A nanobody against Aspergillus austinoid biosynthesis cluster protein S

The target is austinoid biosynthesis cluster protein S from Aspergillus, and the chain used here may be one domain of it.

Target sequence: MSIRERLLATVSRYIAAYNEFDPSAMKTVRTVSCLTHGIAPTCKFTQSVEEHTKHMMLSRGVFRSVNASIVDDGTTVVDEGSRKVVVKVKLRCETIVGPYENEAMFIMAMDEEGTLVDGIFQFLDTACFRQFQGRLEEAHVSRD

The binder is a nanobody of 112 residues, numbered sequentially along its chain and not by an antibody scheme.

Starting sequence: EVQLVESGGGLVQAGGSLRLSCVASGITVRNSLLAWYRQPPGNERDWVATILSRNTLYADSVKGRFTVSRDNAKNTLYLQMNSLEPEDTATYYCWDYRNDIWGQGTLVTVSS

Backbone model:
């Protein structure tokens, strides 16, 4: 298997684990030192595997289902030398307040073997995210 | 300022029932996204049920056996647990989404 094919297979395993929406599955596709970064200016964060695991566990209380898919629109970049892949990901979620959709660029850095994700940077549509947060806030105060 | 206090845990035989309570202060239960989580001995914390307004969600493992509800006058969240199984043995926590605040938990032990 070529380095390119290996890197893309690792991305595919990461997306599949993401769609299982299970913290244990997500641990199996990342190195123990992996950092997950939100890099949109109004929604920045950095999470260790343990912090991301907690975040995902808490998200199960809000999200009934999560569906992430790679968007095949010519924007995928594979850099074999640095073992990085850039993919656009469409998110479709069912939540306690109804449907939520978003789209994000994922920049994924792989370990030396190219088989585990060692770092991930996410840039999502913050307007969509803020609108969703507003729907949660509206449900909190409605009928008051 | 926000405080959640669980109670109602104890030892119960398989097939039995318990009702857990979570009394809130500093928030209004009526308007809050609240959830029950549980941590089995030696295992990770796991989601059980969520309530927001009229909407509820349940983990597959408890659906049909557990019911989340609230009493707005007492500012209290409940978890009615029926048909209990040994696998339900855990410390049960209530959680407030907005403030990311947990109670101290109440232990449920289900004996075979």
């Amino acid at each position: 298997m070529s380095i390119r094919e290996r890197l893309l297979a690792t991305v595919s395993r990461y997306i599949a684990a993401y769609n299982e929406f299970d913290p244990s599955a997500m641990k199996t596709v990342r190195t123990v030192s992996c950092l997950t970064h939100g890099i949109a200016p109004t929604c920045k964060f950095t999470q260790s595997v343990e912090e991301h695991t907690k975040h995902m566990m808490l998200s199960r209380g809000v999200f009934r289902s999560v569906n992430a898919s790679i968007v095949d629109d010519g924007t995928t970049v594979v850099d074999e030398g640095s073992r990085k892949v850039v993919v656009k990901v469409k998110l479709r979620c069912e939540t306690i307040v109804g449907p939520y959709e978003n789209e994000a660029m994922f920049i994924m850095a792989m370990d030396e073997e190219g088989t585990l994700v060692d770092g991930i940077f996410q840039f999502l549509d913050t307007a969509c995210f803020r609108q969703f947060q507003g729907r949660l806030e509206e449900a909190h105060v409605s009928r008051d | 300022e926000v405080q959640l206090v669980e109670s109602g845990g104890g030892l119960v035989q398989a097939g039995g029932s318990l009702r857990l309570s979570c009394v809130a202060s500093g928030i209004t239960v009526r308007n809050s996204l609240l959830a029950w989580y549980r941590q089995p001995p030696g295992n990770e914390r796991d989601w059980v049920a969520t309530i927001l307004s009229r909407n509820t969600l349940y983990a597959d493992s408890v659906k049909g056996r557990f019911t989340v509800s609230r009493d707005n006058a007492k500012n209290t969240l409940y978890l009615q647990m029926n048909s209990l199984e040994p696998e339900d043995t855990a410390t049960y926590y209530c959680w407030d989404y907005r403030n990311d605040i947990w109670g101290q938990g109440t232990l449920v032990t289900v004996s075979s």

The site on the target takes in a helical stretch from Met57 to Val62, the adjoining Phe63 and Arg64, a strand and loop from Thr95 to Val97, and a helix running from Arg135 toward the end of the chain. The starting nanobody meets it with its framework as well as its CDR loops. All structures and changes in binding described here come from computation, not experiment. Each variant is built on the best design so far, called the incumbent, and compared with it.

1. Asparagine in place of the binder's Leu33, in CDR1, is predicted to bind far more weakly. In the starting design, Leu33 rests against the target's His140 and also makes a backbone hydrogen bond with it. The variant has no reliably modelled pose, so its contacts are unknown. Asparagine is close to leucine in size but polar, which suggests that the position needs a nonpolar surface. The starting design remains the incumbent.

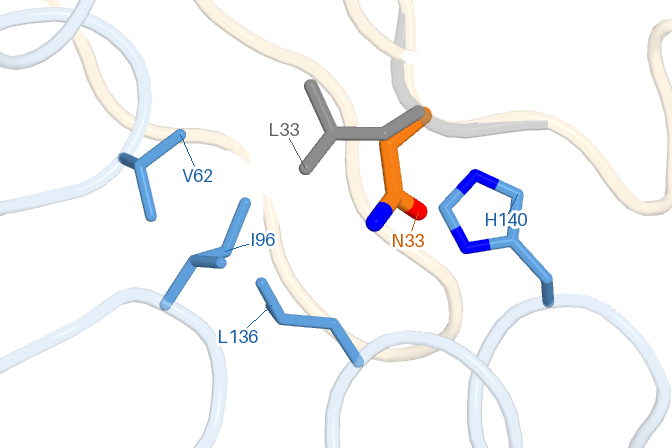
Asparagine in place of binder Leu33, overlaid on the earlier pose near target Val62, Ile96, Leu136 and His140, with the old side chain gray, the new one orange and target residues blue. These views use one predicted model apiece and draw its polar contacts as dashes; the text goes by what most predictions agree on, which may be fewer bonds.

2. With valine in place of the binder's Thr50 (CDR2) and glutamate in place of its Tyr97 (CDR3), the variant is much less likely to bind, by the model. Thr50 hydrogen-bonds to the backbone of target Gly61 and lies against Gly61 and Ile96, while Tyr97 covers target Val62 and His140. No dependable pose emerges for the variant. Valine lacks threonine's hydroxyl, and glutamate would bring a charge to nonpolar Val62, so either could be responsible. Neither is kept.

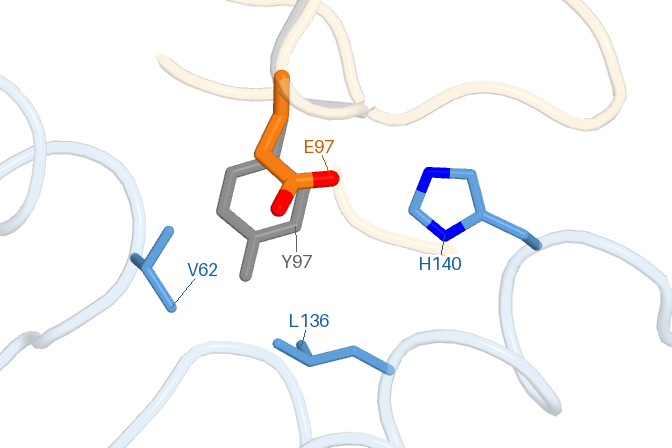
Glutamate in place of binder Tyr97, superimposed on the earlier pose with target Val62, Leu136 and His140.

3. Glycine in place of the binder's Tyr97, this time alone, weakens predicted binding. The tyrosine ring lies on target Val62 and His140, whereas glycine keeps no lasting contact with the target. Removing the ring probably leaves that surface uncovered, and the incumbent keeps its tyrosine.

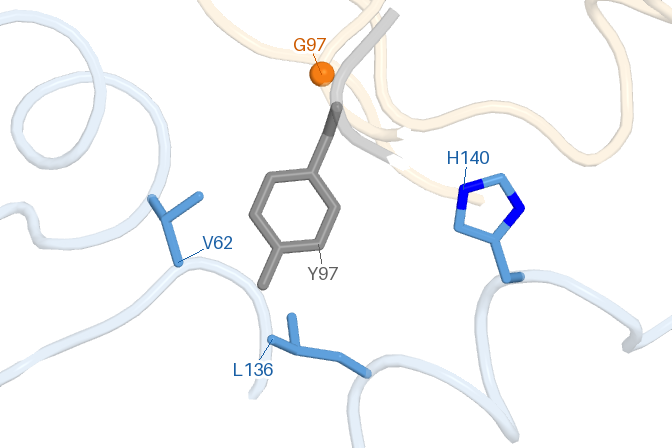
Glycine in place of binder Tyr97, with target Val62, Leu136 and His140.

4. Alanine in place of the binder's Ser32 and valine in place of its Leu33, both in CDR1, give a variant predicted to bind far more weakly. Ser32 only grazes target His140, while Leu33 sits firmly against it. The model cannot place the variant with confidence. Valine is nonpolar but shorter than leucine and branched nearer the backbone, so shape may matter as well as polarity, though the alanine could also contribute. Both replacements are dropped.

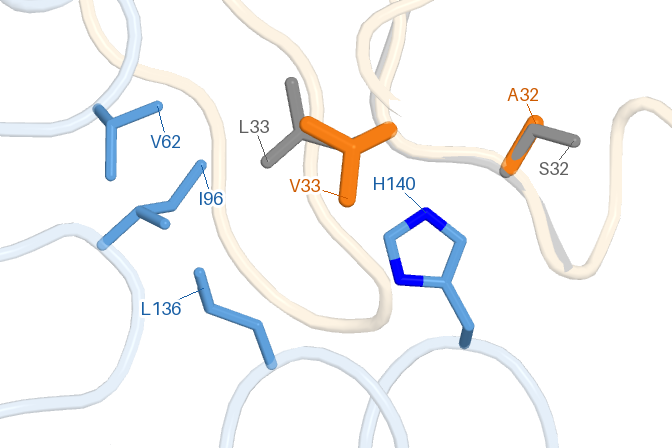
Alanine in place of binder Ser32 and valine in place of Leu33, overlaid on the earlier pose with target Val62, Ile96, Leu136 and His140.

5. Threonine in place of the binder's Asn31, in CDR1, makes binding much less likely, by the model. Asn31 leans on target His140, and the variant yields no trustworthy pose to compare. Threonine's branched side chain might disturb the loop, but the contacts do not explain so large an effect. The incumbent is unchanged.

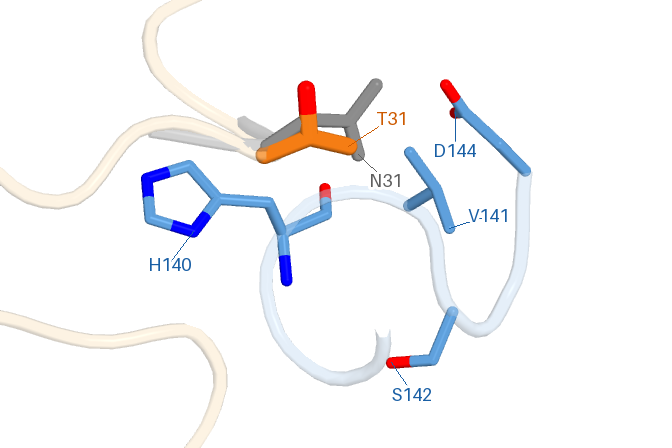
Threonine in place of binder Asn31, set on the earlier pose beside target His140, Val141, Ser142 and Asp144.

6. Aspartate in place of the binder's Thr28 (CDR1), together with arginine in place of its Ser53 (CDR2), is predicted to bind more tightly. Position 28 has no steady contact with the target before or after. Ser53 only brushes target Ala139, whereas the longer arginine packs against it and forms a salt bridge with target Asp144. That makes the arginine a plausible contributor, but this variant cannot separate the two replacements. Both are carried forward in the new incumbent.

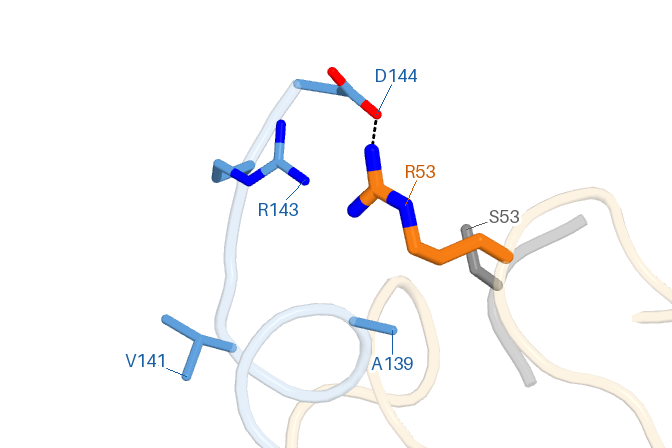
Arginine in place of binder Ser53, with target Ala139, Val141, Arg143 and Asp144.

7. Methionine in place of the binder's Leu57, in CDR2, tightens predicted binding. Leucine lies against target Arg64 and Ile96, and methionine keeps those contacts while also reaching Val62. Its longer, unbranched chain probably follows this largely nonpolar surface more closely. Elsewhere, binder Tyr37 gains a hydrogen bond to the backbone of target Gly61, binder Asn31 comes away from target His140, and binder Lys63 moves near the like-charged target Arg64. This variant becomes the incumbent.

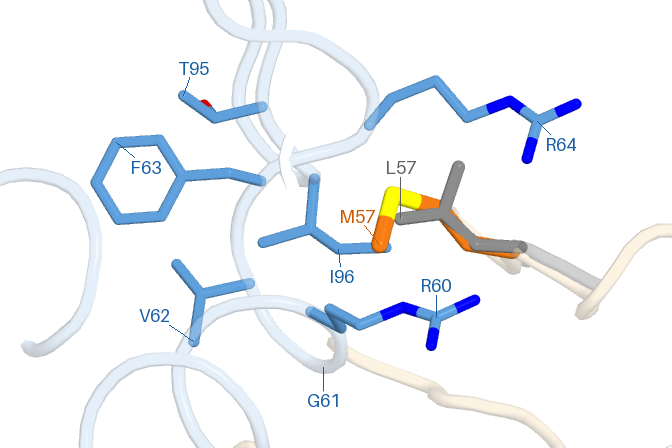
Methionine in place of binder Leu57, with target Arg60 to Arg64, Thr95 and Ile96.

8. The variant with proline in place of the binder's Asn31 and glycine in place of its Ser32 is less likely to bind, by the model. Neither CDR1 position holds a contact with the target in the incumbent or the variant. Binder Lys63 moves away from target Arg64, which should if anything relieve repulsion, so the contacts offer no explanation. Proline restricts a backbone and glycine loosens it, and an altered loop shape is one possibility. The pair is set aside.

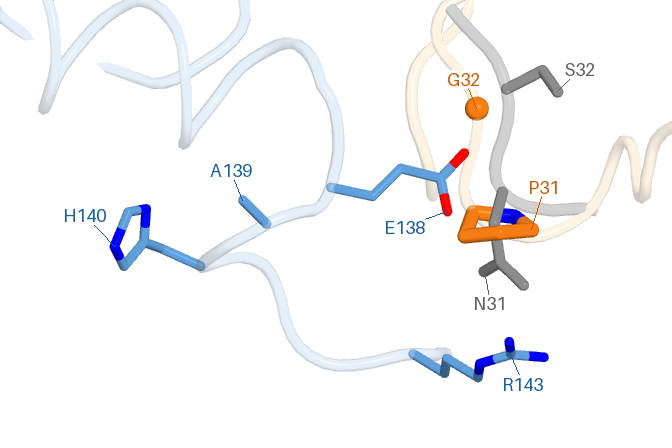
Proline in place of binder Asn31 and glycine in place of Ser32, with target Glu138, Ala139, His140 and Arg143.

9. For leucine in place of the binder's Tyr97, the prediction is much weaker binding. In the incumbent, the tyrosine packs against target Val62 and Leu136. Leucine makes only glancing contact with Val62, and binder Tyr37 also loses its packing against target Met57. Taken with the glycine variant, this suggests that the patch needs the reach and broad face of the ring, and that nonpolar character alone is insufficient. Tyr97 stays.

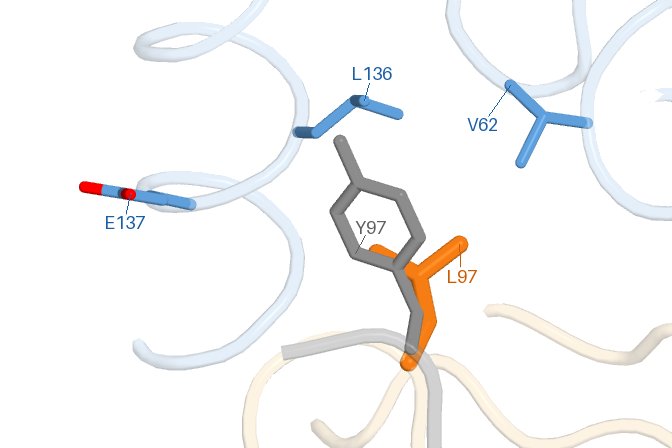
Leucine in place of binder Tyr97, with target Val62, Leu136 and Glu137.

10. Glycine in place of the binder's Arg53 leaves predicted binding about the same. In the current incumbent, the arginine rests on target Ala139 but no longer shows its salt bridge to Asp144. Glycine just skims those residues, while binder Asn31 and Leu52 gain contact with target His140. These gains may offset the loss, or the arginine may contribute little by this stage. With no clear advantage for glycine, Arg53 is retained.

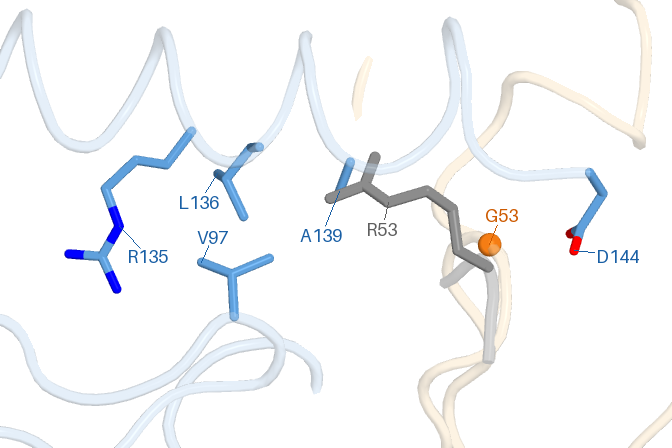
Glycine in place of binder Arg53, with target Val97, Arg135, Leu136, Ala139 and Asp144.

11. Isoleucine in place of the binder's Leu52 and valine in place of its Asn55, both in CDR2, make the variant far less likely to bind, by the model. Both positions still pack against target Ile96, and the isoleucine also reaches Ala139. Valine, however, loses the hydrogen bond that Asn55 makes to the Ile96 backbone. Elsewhere, binder Glu44 gains a salt bridge with target Lys27, binder Met57 meets target Gly61, and binder Lys63 leaves target Arg64. These apparently favorable shifts do not rescue the variant. The lost hydrogen bond is a likely cause, although neither replacement is tested alone, and the incumbent stands.

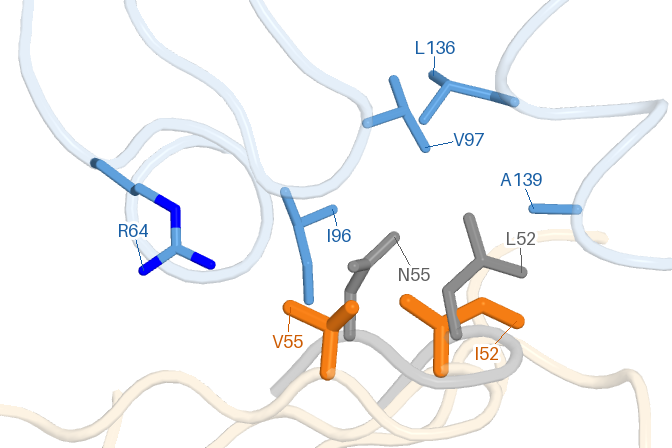
Isoleucine in place of binder Leu52 and valine in place of Asn55, with target Arg64, Ile96, Val97, Leu136 and Ala139.

12. Glutamate in place of the binder's Thr50 is predicted to bind far more weakly. Threonine fits against target Gly61 and Ile96 and hydrogen-bonds to the Gly61 backbone, while the variant finds no reliable pose. Glutamate is probably too long for this close approach, and it would bury a charge while being unable to donate a hydrogen bond to a backbone carbonyl. It is not adopted.

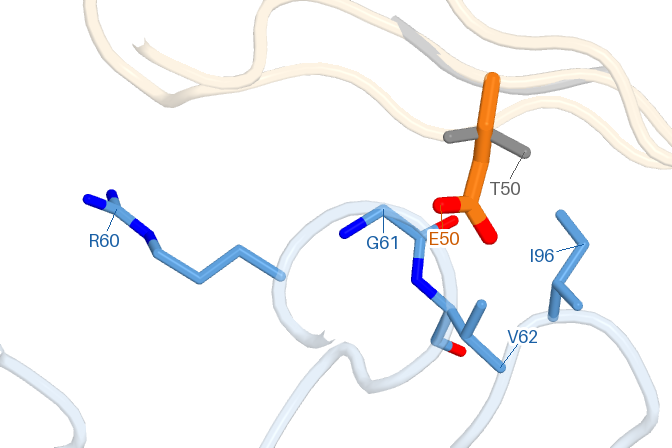
Glutamate in place of binder Thr50, superimposed on the earlier pose with target Arg60, Gly61, Val62 and Ile96.

13. With glycine in place of the binder's Asn31, predicted binding is essentially unchanged. The asparagine has no steady target contact in the incumbent, and glycine comes only lightly against target Ala139. The side chain thus seems dispensable here, so the earlier losses with threonine and the proline-containing pair may reflect loop geometry. The incumbent keeps Asn31.

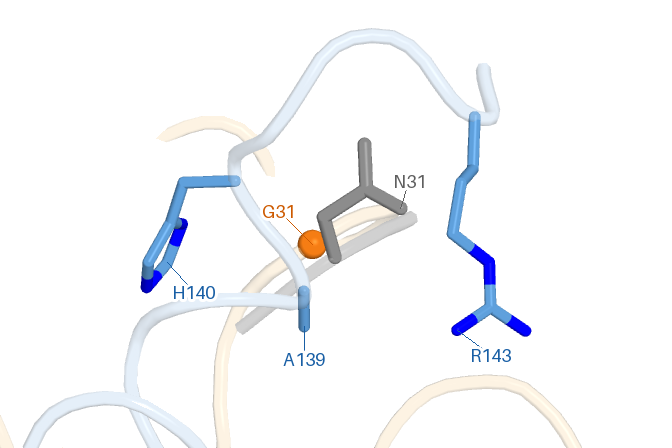
Glycine in place of binder Asn31, with target Ala139, His140 and Arg143.

14. Serine in place of the binder's Thr50 is about as likely to bind as the incumbent, by the model. Serine preserves the hydrogen bond to the backbone of target Gly61 but gives up threonine's packing against Gly61 and Ile96. A small side chain with a hydroxyl therefore appears to be what counts, which also fits the results for glutamate and the valine-containing pair. Thr50 remains.

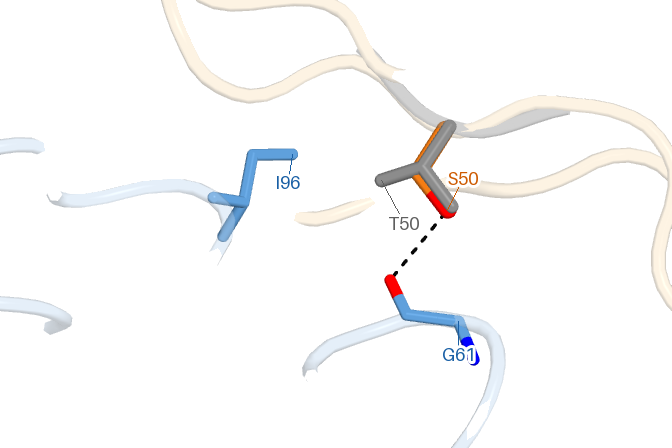
Serine in place of binder Thr50, with target Gly61 and Ile96.

15. Leucine in place of the binder's Asp28 makes no appreciable difference to predicted binding. Neither residue keeps contact with the target. That an acidic and a nonpolar side chain serve about equally suggests this CDR1 position has little role at the interface. Asp28 is left in place.

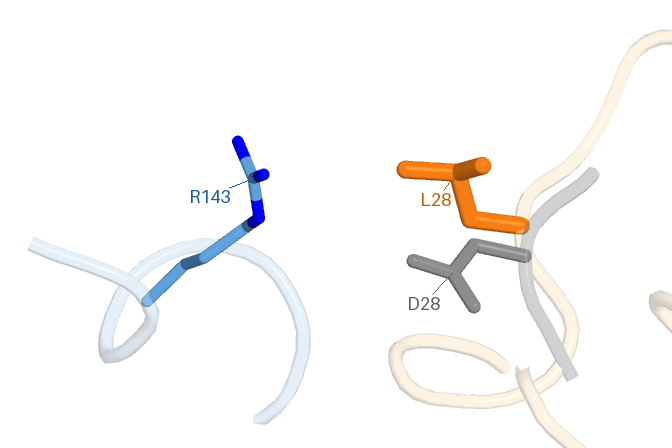
Leucine in place of binder Asp28, with target Arg143.

16. Aspartate in place of the binder's Ser32 is predicted to bind more weakly. Neither side chain steadily touches the target. Binder Met57 gains contact with target Gly61 and binder Lys63 moves off target Arg64, but neither shift accounts for a loss. Every variant that alters Ser32 fares worse, so the serine may help shape CDR1, though only this one changes it alone. The incumbent is retained.

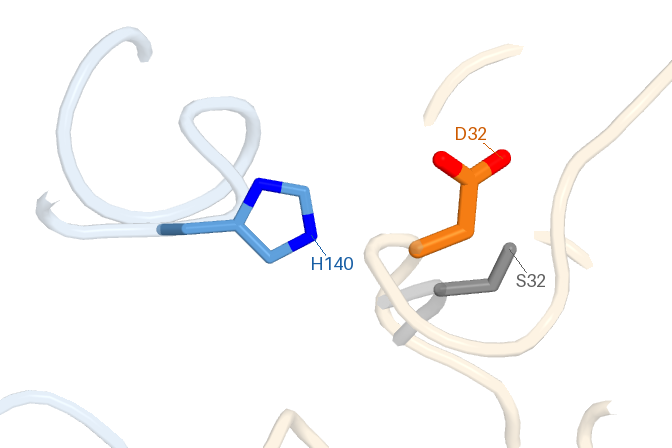
Aspartate in place of binder Ser32, with target His140.

The best design overall is variant 7, which carries aspartate in place of Thr28, arginine in place of Ser53 and methionine in place of Leu57. It is predicted to bind far more tightly than the starting nanobody, and its interface is modelled with confidence.

Final sequence: EVQLVESGGGLVQAGGSLRLSCVASGIDVRNSLLAWYRQPPGNERDWVATILRRNTMYADSVKGRFTVSRDNAKNTLYLQMNSLEPEDTATYYCWDYRNDIWGQGTLVTVSS

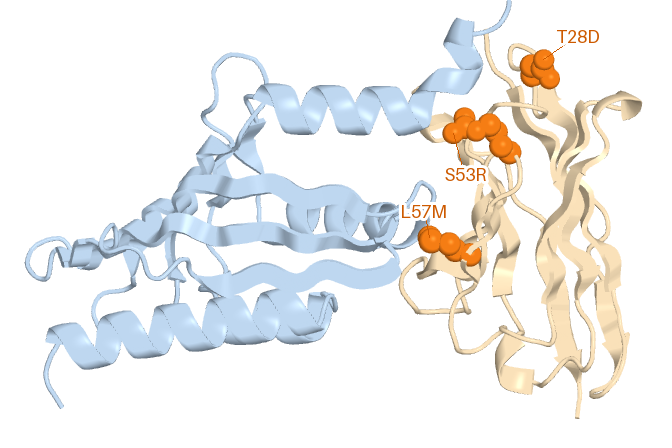
The whole final complex, with the target pale blue, the binder pale orange and the side chains that differ from the start as orange spheres.

Against this target, the predictions favor a binder that covers nonpolar surface while hydrogen-bonding to exposed backbone. Binder Tyr37 bonds to the backbone of target Met57, Leu58 and Gly61, binder Trp95 and Trp102 lie on target Leu58, binder Trp47 lies on target Arg60 and Gly61, and binder Asp46 forms a salt bridge with Arg60. None of these binder positions is varied, so their importance is inferred from the structure alone.

Among the binder positions tested, the predictions favor a small hydroxyl side chain at 50 for the target's Gly61 backbone, methionine at 57 across target Val62, Arg64 and Ile96, and tyrosine at 97 over target Val62 and Leu136. They also favor keeping Leu52 and Asn55 together against target Ile96, probably for the asparagine's backbone hydrogen bond. Position 28 accepts aspartate or leucine, and position 53 arginine or glycine. They disfavor a long, charged side chain at 50, a smaller one at 97, and the trade of Asn55 and Leu52 for valine and isoleucine. In CDR1 they favor retaining Ser32 and Leu33 and avoiding threonine at 31, even though that loop makes no steady contact in the final complex.